Substitutions in a minibinder against a GatB/YqeY domain-containing protein

Target sequence: MTLTERLKDEQIAAMKARNKPRLGAIRLVLAAIKQREVDERITLSDEDVLAVLVKMVKQRRDSVAQYEAANRQDLADVELAEIAVLDEFMPQPLSDDEVIALLDEAVASTGAVSMQDMGKLMGVLKPLIQGRADMGKVSQLVKAKLG

Starting binder sequence: RSRPERRTARLLRRLERELSEVKARQEAGADPKALIKELRAMIKNFKRHYKRLKELKKTKPTPGIKAGIMDLRHMIWRAQAALVQAEEAYAAQQ

Co-folded model of the target and the binder:
């Protein structure tokens, strides 16, 4: 079952349960998927859908930080509730050891030896870690390995 | 509140009312083809205001302006979700 199919199934379930906040959040994901499919004239893979989810969560976490700084916890809580729904469709976070293991495997498979190989390395690595690890931390690990 | 923050708050209240009215009609079973047209126009208008508020933030990065931008982004996403619902309803009629 693809991630898109799972989202559509969960949309139907949320409708039947009359769970308006959950339904609204799932519809936001489906809207973002459709917009990208129309713009790029493709059908999104699970990797692409995960990228959509990662972006949506990041935007909402930025909103949470700004609302909390403005002493508007009521609005931050709305964003946090939506993040919780989105998180259900994202893979479990990788441990630091798992990230390092995947990086080592990607280096071996690509033959990466320098920063010029970053694009090739990230092309193999990104699908494995996206939504499961901090990309800034991963980038630092890559620099340490290749630099 | 500064004048730009008051204007932003008034704008957002108006836009929120517009979205709520469309969503209420959608829940009441309004024609999905008409809703698609309205929602597309509404989203375009919301995005125009979002861009303008982001430009305003460059010179007036006050808490009220920042909150307004966040509120409007959330409203755009809710309108997009309503558009998906309308498109699904229209497709089911074909």
């Amino acid at each position: 079952m693809t991630l898109t199919e799972r989202l559509k199934d969960e949309q139907i379930a949320a409708m039947k349960a009359r769970n308006k906040p959950r339904l609204g959040a799932i519809r936001l994901v489906l809207a973002a998927i459709k917009q990208r499919e129309v713009d790029e004239r493709i059908t999104l893979s699970d990797e692409d859908v995960l990228a959509v989810l990662v972006k949506m969560v990041k935007q909402r976490r930025d909103s949470v930080a700004q609302y909390e700084a403005a002493n508007r916890q009521d609005l931050a809580d709305v964003e946090l509730a939506e993040i919780a729904v989105l998180d259900e469709f994202m893979p479990q976070p990788l441990s630091d050891d798992e990230v390092i293991a995947l990086l080592d495997e990607a280096v071996a498979s690509t033959g990466a030896v320098s920063m010029q190989d970053m694009g090739k390395l990230m092309g193999v690595l990104k699908p494995l870690i996206q939504g499961r690890a901090d990309m800034g931390k991963v980038s630092q690990l890559v620099k340490a390995k290749l630099g | 509140r500064s004048r730009p923050e008051r204007r932003t708050a008034r704008l957002l209240r108006r836009l929120e009312r517009e979205l709520s009215e469309v969503k209420a009609r959608q829940e009441a079973g309004a024609d999905p083809k008409a809703l698609i047209k309205e929602l597309r126009a509404m989203i375009k208008n919301f995005k125009r205001h979002y861009k303008r508020l982001k430009e305003l933030k460059k010179t007036k990065p006050t808490p009220g302006i920042k909150a307004g931008i966040m509120d409007l982004r959330h409203m755009i996403w809710r309108a997009q979700a309503a558009l998906v619902q309308a498109e699904e309803a229209y497709a089911a009629q074909q």

The structures and binding effects described here, however plausible, were computed and not measured.

The predicted affinity conferred by A67R, in the binder's third helix, roughly equalled that of the starting design. Neither the alanine nor the long, charged arginine version could be placed reliably on the target, so no contacts could be compared. The starting design remained the current lead.

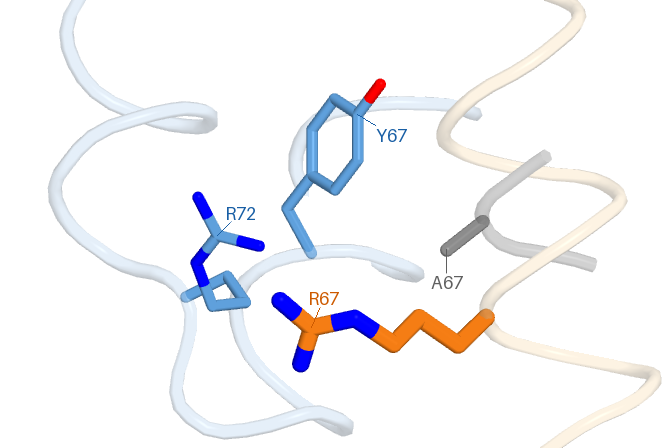
Binder substitution A67R near target Y67 and R72, with the old side chain in gray, the new one in orange and target residues in blue. Here and below, any dashes link polar atoms that lie close in one sampled model; some don't hold up in repeat predictions, and the text doesn't count them.

L72A, when placed in the current lead, left predicted binding about where it was. Trimming this third-helix leucine left the binding geometry as uncertain as before, and the substitution was not kept.

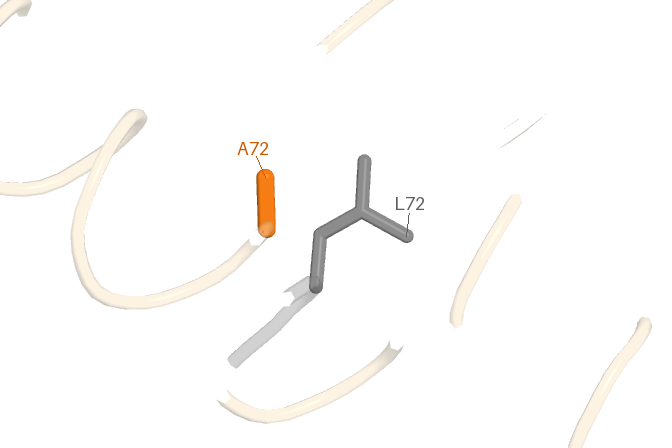
Binder substitution L72A, with no target residue close enough to draw.

With M70F, the binder was predicted to bind less avidly. A rigid ring replaced a flexible side chain in the third helix, but neither design had a dependable pose that could explain the decline. Methionine stayed.

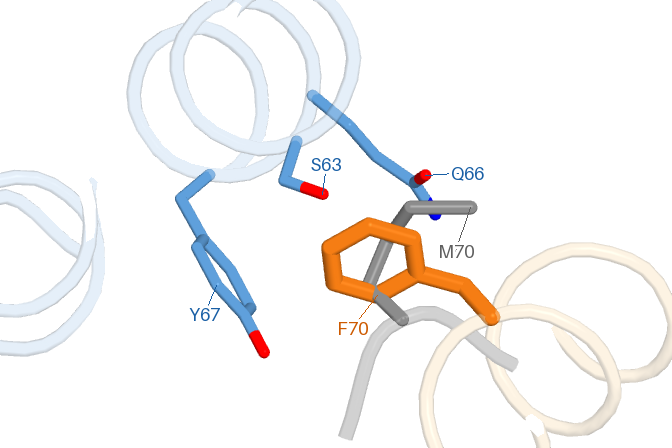
Binder substitution M70F with target S63, Q66 and Y67.

Modelled binding by the A81Q/E88Q variant trailed that of the current lead. The pair enlarged one third-helix residue and neutralized another. The complex remained unresolved, neither substitution could be singled out, and both were dropped.

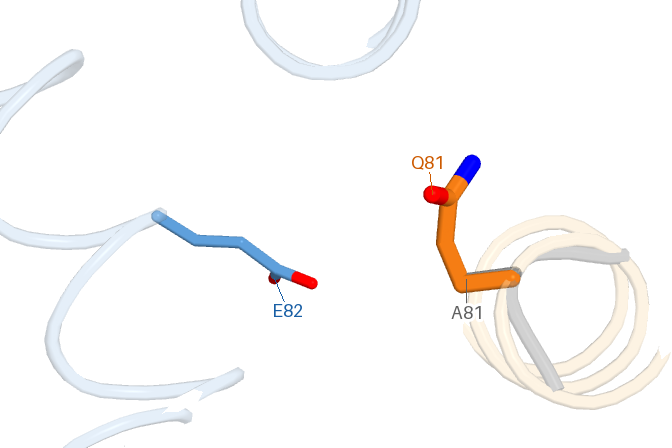
Binder substitution A81Q with target E82, the old binder laid onto the new pose.

The computed effect of Q85D on target engagement was a reduction. A shorter, negatively charged side chain replaced an amide late in the third helix, with no trustworthy contacts before or after to show why it mattered. Glutamine was retained.

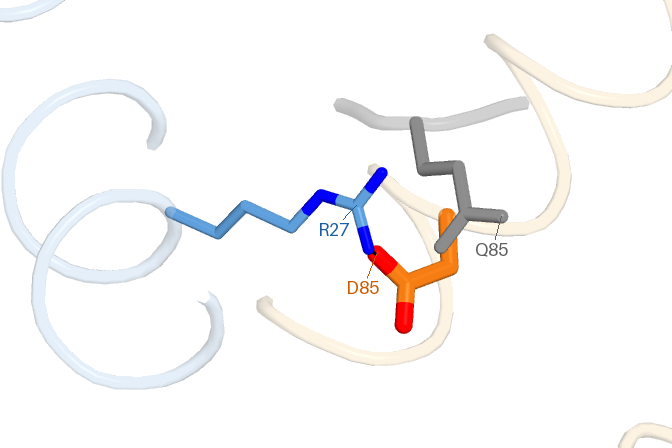
Binder substitution Q85D with target R27.

K66Q/A81I gave a worse predicted binder, again without a settled pose, and was discarded. Both designs that enlarged binder A81 had now declined, hinting at limited room there, although each carried a second substitution.

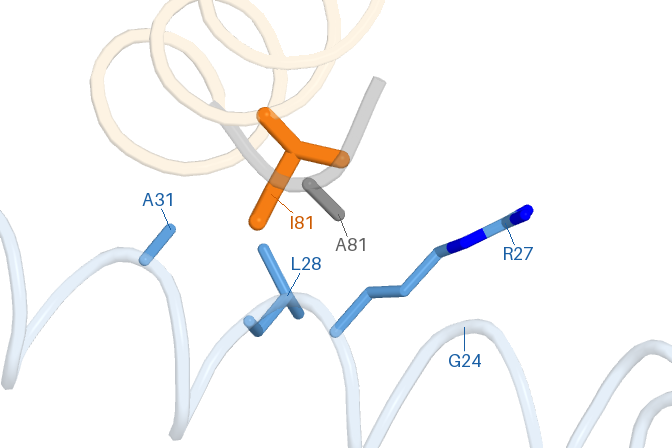
Binder substitution A81I with target G24, R27, L28 and A31.

The predicted affinity conferred by A67L exceeded that of the current lead. A credible complex emerged, with the binder's new leucine resting against target Y67. A nonpolar side chain suits a tyrosine ring, which may be why leucine helped in this background where arginine had not. This design became the current lead.

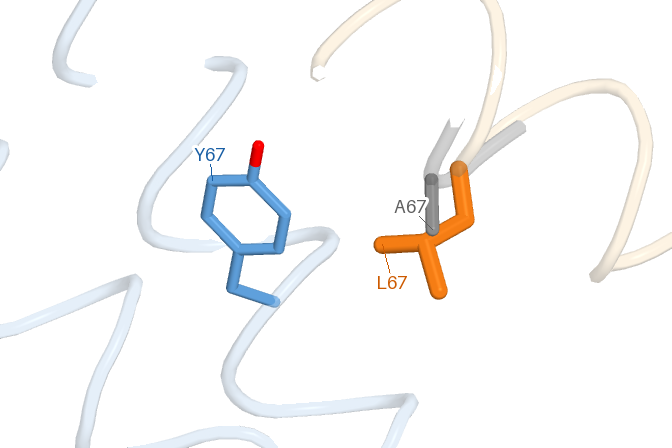
Binder substitution A67L with target Y67.

G64Q, introduced into the current lead, left modelled binding essentially unchanged. Neither glycine nor glutamine at this position near the start of the third helix made lasting contact with the target, consistent with the lack of effect. Glycine was kept.

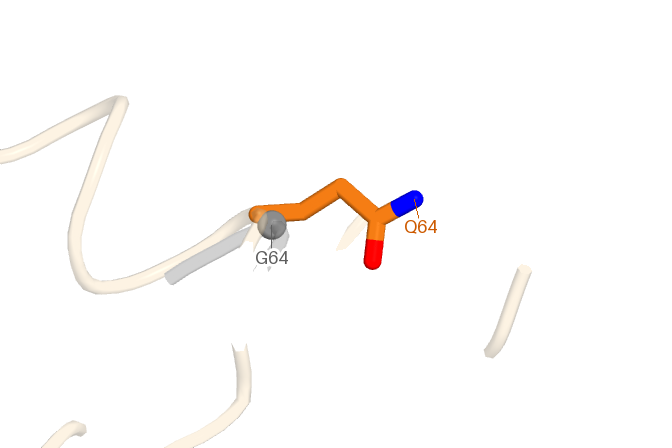
Binder substitution G64Q, with no target residue within drawing range.

With Q80F, the binder was expected to bind far less avidly. Its third-helix glutamine had only grazed target L28, and with phenylalanine the complex lost its defined pose. A nearby leucine might seem to invite a hydrophobic partner, but the site may have favored a polar one. The current lead stood.

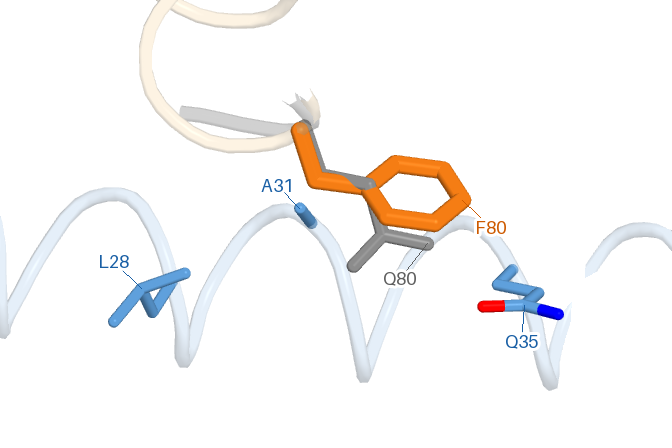
Binder substitution Q80F with target L28, A31 and Q35.

Predicted binding by the Q80M/E87R variant fell far below that of the current lead. Binder Q80 had lightly touched target L28, and binder E87 target K34; afterwards no reliable placement remained. Another nonpolar residue at 80, or a positive charge near the target lysine, could have been responsible. Neither was carried forward.

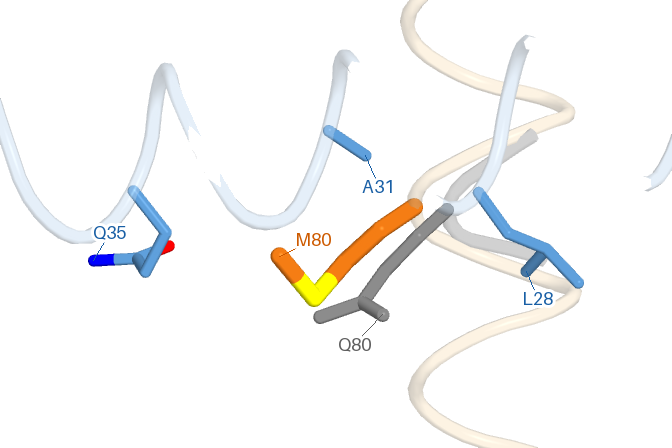
Binder substitution Q80M with target L28, A31 and Q35.

The effect of V84A on computed target engagement was negligible. The binder's third-helix valine had packed against target R27 and A31, whereas alanine only brushed them, so this packing was apparently dispensable. Valine nonetheless stayed in the current lead.

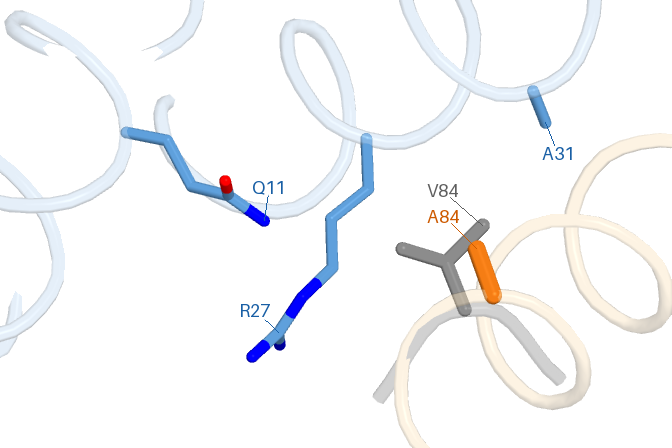
Binder substitution V84A with target Q11, R27 and A31.

W77L/R78K produced a much worse predicted binder, and was set aside. Binder W77, midway along the third helix, had lain against target L28, Q59 and R60, while binder R78 had no persistent contact. The variant could not be placed with confidence. Losing the broad indole surface was the likelier cause, though the tryptophan was never replaced alone.

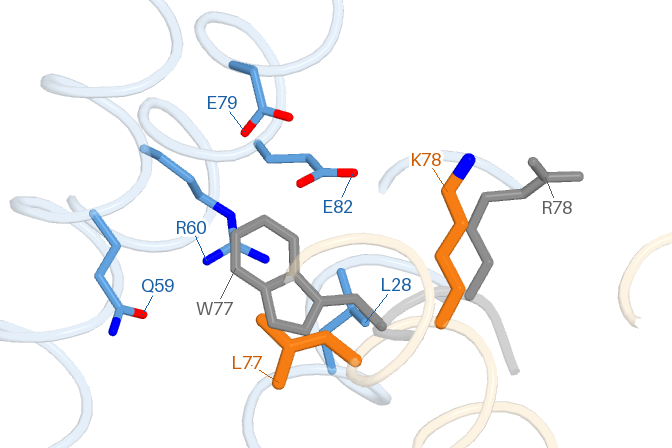
Binder substitutions W77L/R78K with target L28, Q59, R60, E79 and E82.

The modelled affinity conferred by Q80R/E87Q surpassed that of the current lead. Binder position 80 traded its light contact with target L28 for equally light ones with A31 and Q35, and position 87 no longer reached target K34. Elsewhere, binder H74 gained a hydrogen bond to target S63 and packing against E79, and binder V84 moved from target R27 to K34. Binder W77 left target L28, and binder E88 lost a hydrogen bond to target Q11. The pair may have reseated the helix, but neither substitution could be credited alone. Both joined A67L in the current lead.

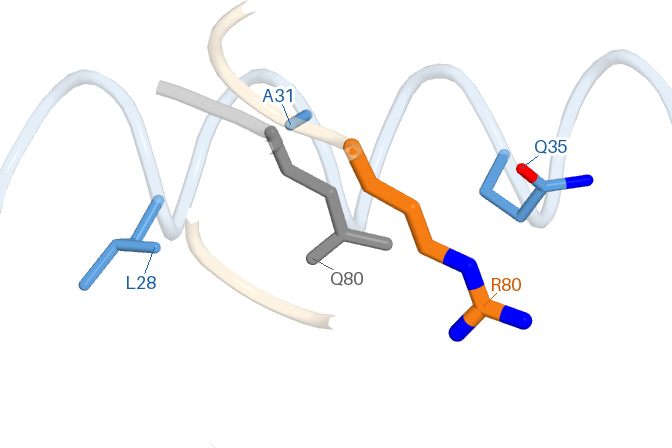
Binder substitution Q80R with target L28, A31 and Q35.

K66T, when placed in the current lead, shifted predicted binding sharply for the worse. The binder's lysine had made only glancing contact with target Q66, too little to explain why the pose dissolved. Threonine's β-branched side chain is less favorable in helices and may have unsettled the start of the third one. Lysine was retained.

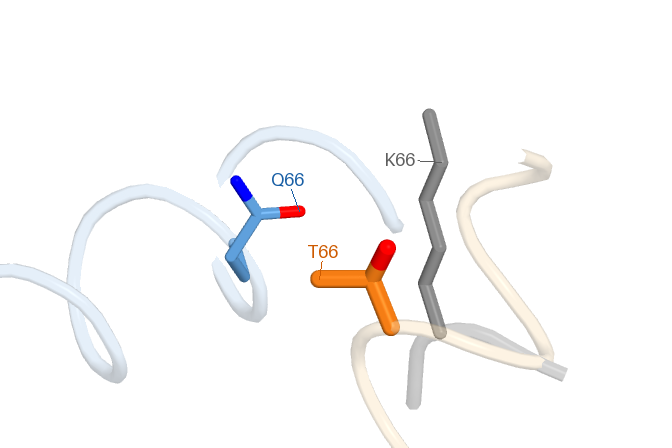
Binder substitution K66T with target Q66.

With L67A, the binder was predicted to bind far more avidly. The restored alanine still packed against target Y67. Binder D71 exchanged its side-chain hydrogen bond to that tyrosine for a backbone one, the backbone of binder M70 also bonded to it, and binder P63 came to rest on target A70. Binder H74 gave up hydrogen bonds to target S63 and E79. The smaller side chain probably let the helix settle closer. Leucine had helped before Q80R/E87Q was present, so the preferred size evidently depended on the rest of the binder. This design became the current lead.

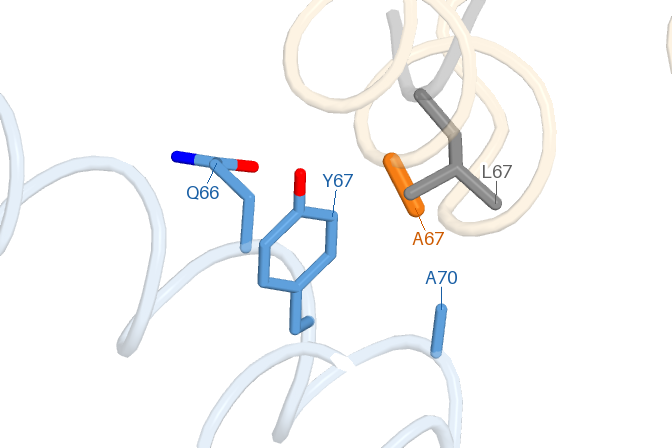
Binder substitution L67A with target Q66, Y67 and A70.

Computed binding by the K60E/Q85E variant lagged far behind the current lead, and no convincing pose survived. Binder K60, in a loop, had no stable target contact, whereas binder Q85 had packed against and hydrogen-bonded to target R27. Glutamate might have been expected to pair with that arginine, yet Q85D had also fared worse, suggesting that an acid was unwelcome here. A contribution from K60E could not be excluded, and both were dropped.

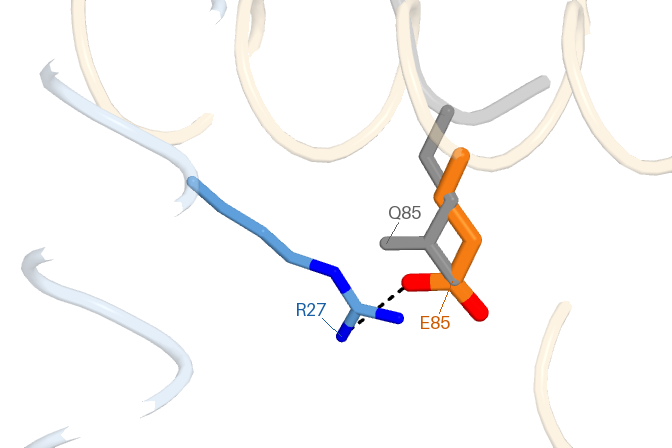
Binder substitution Q85E with target R27.

The predicted effect of M70D on target engagement was a large reduction. The binder's methionine had packed against target S63, Q66 and Y67, with its backbone bonded to the tyrosine; with aspartate, the pose became uncertain. A short, charged group would cover that surface poorly and be costly to bury. Since phenylalanine had also lost ground, the site seemed to favor a flexible nonpolar chain. The current lead was unchanged.

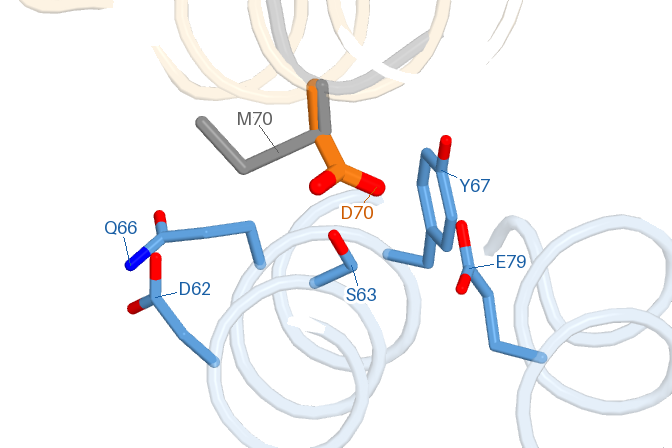
Binder substitution M70D with target D62, S63, Q66, Y67 and E79, the variant laid onto the earlier design's pose.

The best design overall differed from the start only by Q80R/E87Q, since position 67 had returned to alanine. It had a confidently modelled interface and far better predicted binding.

Final binder sequence: RSRPERRTARLLRRLERELSEVKARQEAGADPKALIKELRAMIKNFKRHYKRLKELKKTKPTPGIKAGIMDLRHMIWRARAALVQAQEAYAAQQ

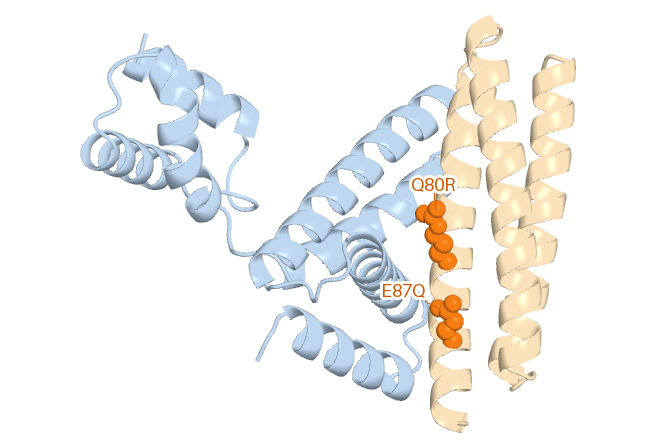
The whole final complex, with the target in pale blue, the binder in pale orange and side chains that differ from the start as orange spheres.

Against this target, the predictions favor one binder helix laid across a helical surface. At one end, they favor a small A67 and a flexible, nonpolar M70 against target Y67, with backbone hydrogen bonds to it from binder M70 and D71. Binder P63, K66 and D71 pack against target A70, Q66 and L75, respectively.

In the middle, binder R73 forms a salt bridge with target D62 and hydrogen-bonds to S63 and the Q59 backbone, while binder H74 hydrogen-bonds to target E82; neither binder position was varied. The large aromatic W77 of the binder covers target Q59 and R60.

At the other end, the models favor a small binder A81 against target R27 and L28, and a neutral Q85 hydrogen-bonded to target R27. Binder V84 rests on target A31 and K34, though alanine was tolerated in an earlier lead. Binder R80 and Q87 are favored as a pair despite little direct contact.

The predictions argue against threonine at binder position 66, phenylalanine or aspartate at 70, hydrophobic residues at 80 and acids at 85. Less certainly, because these came only in pairs, they also disfavor shrinking W77 or enlarging A81.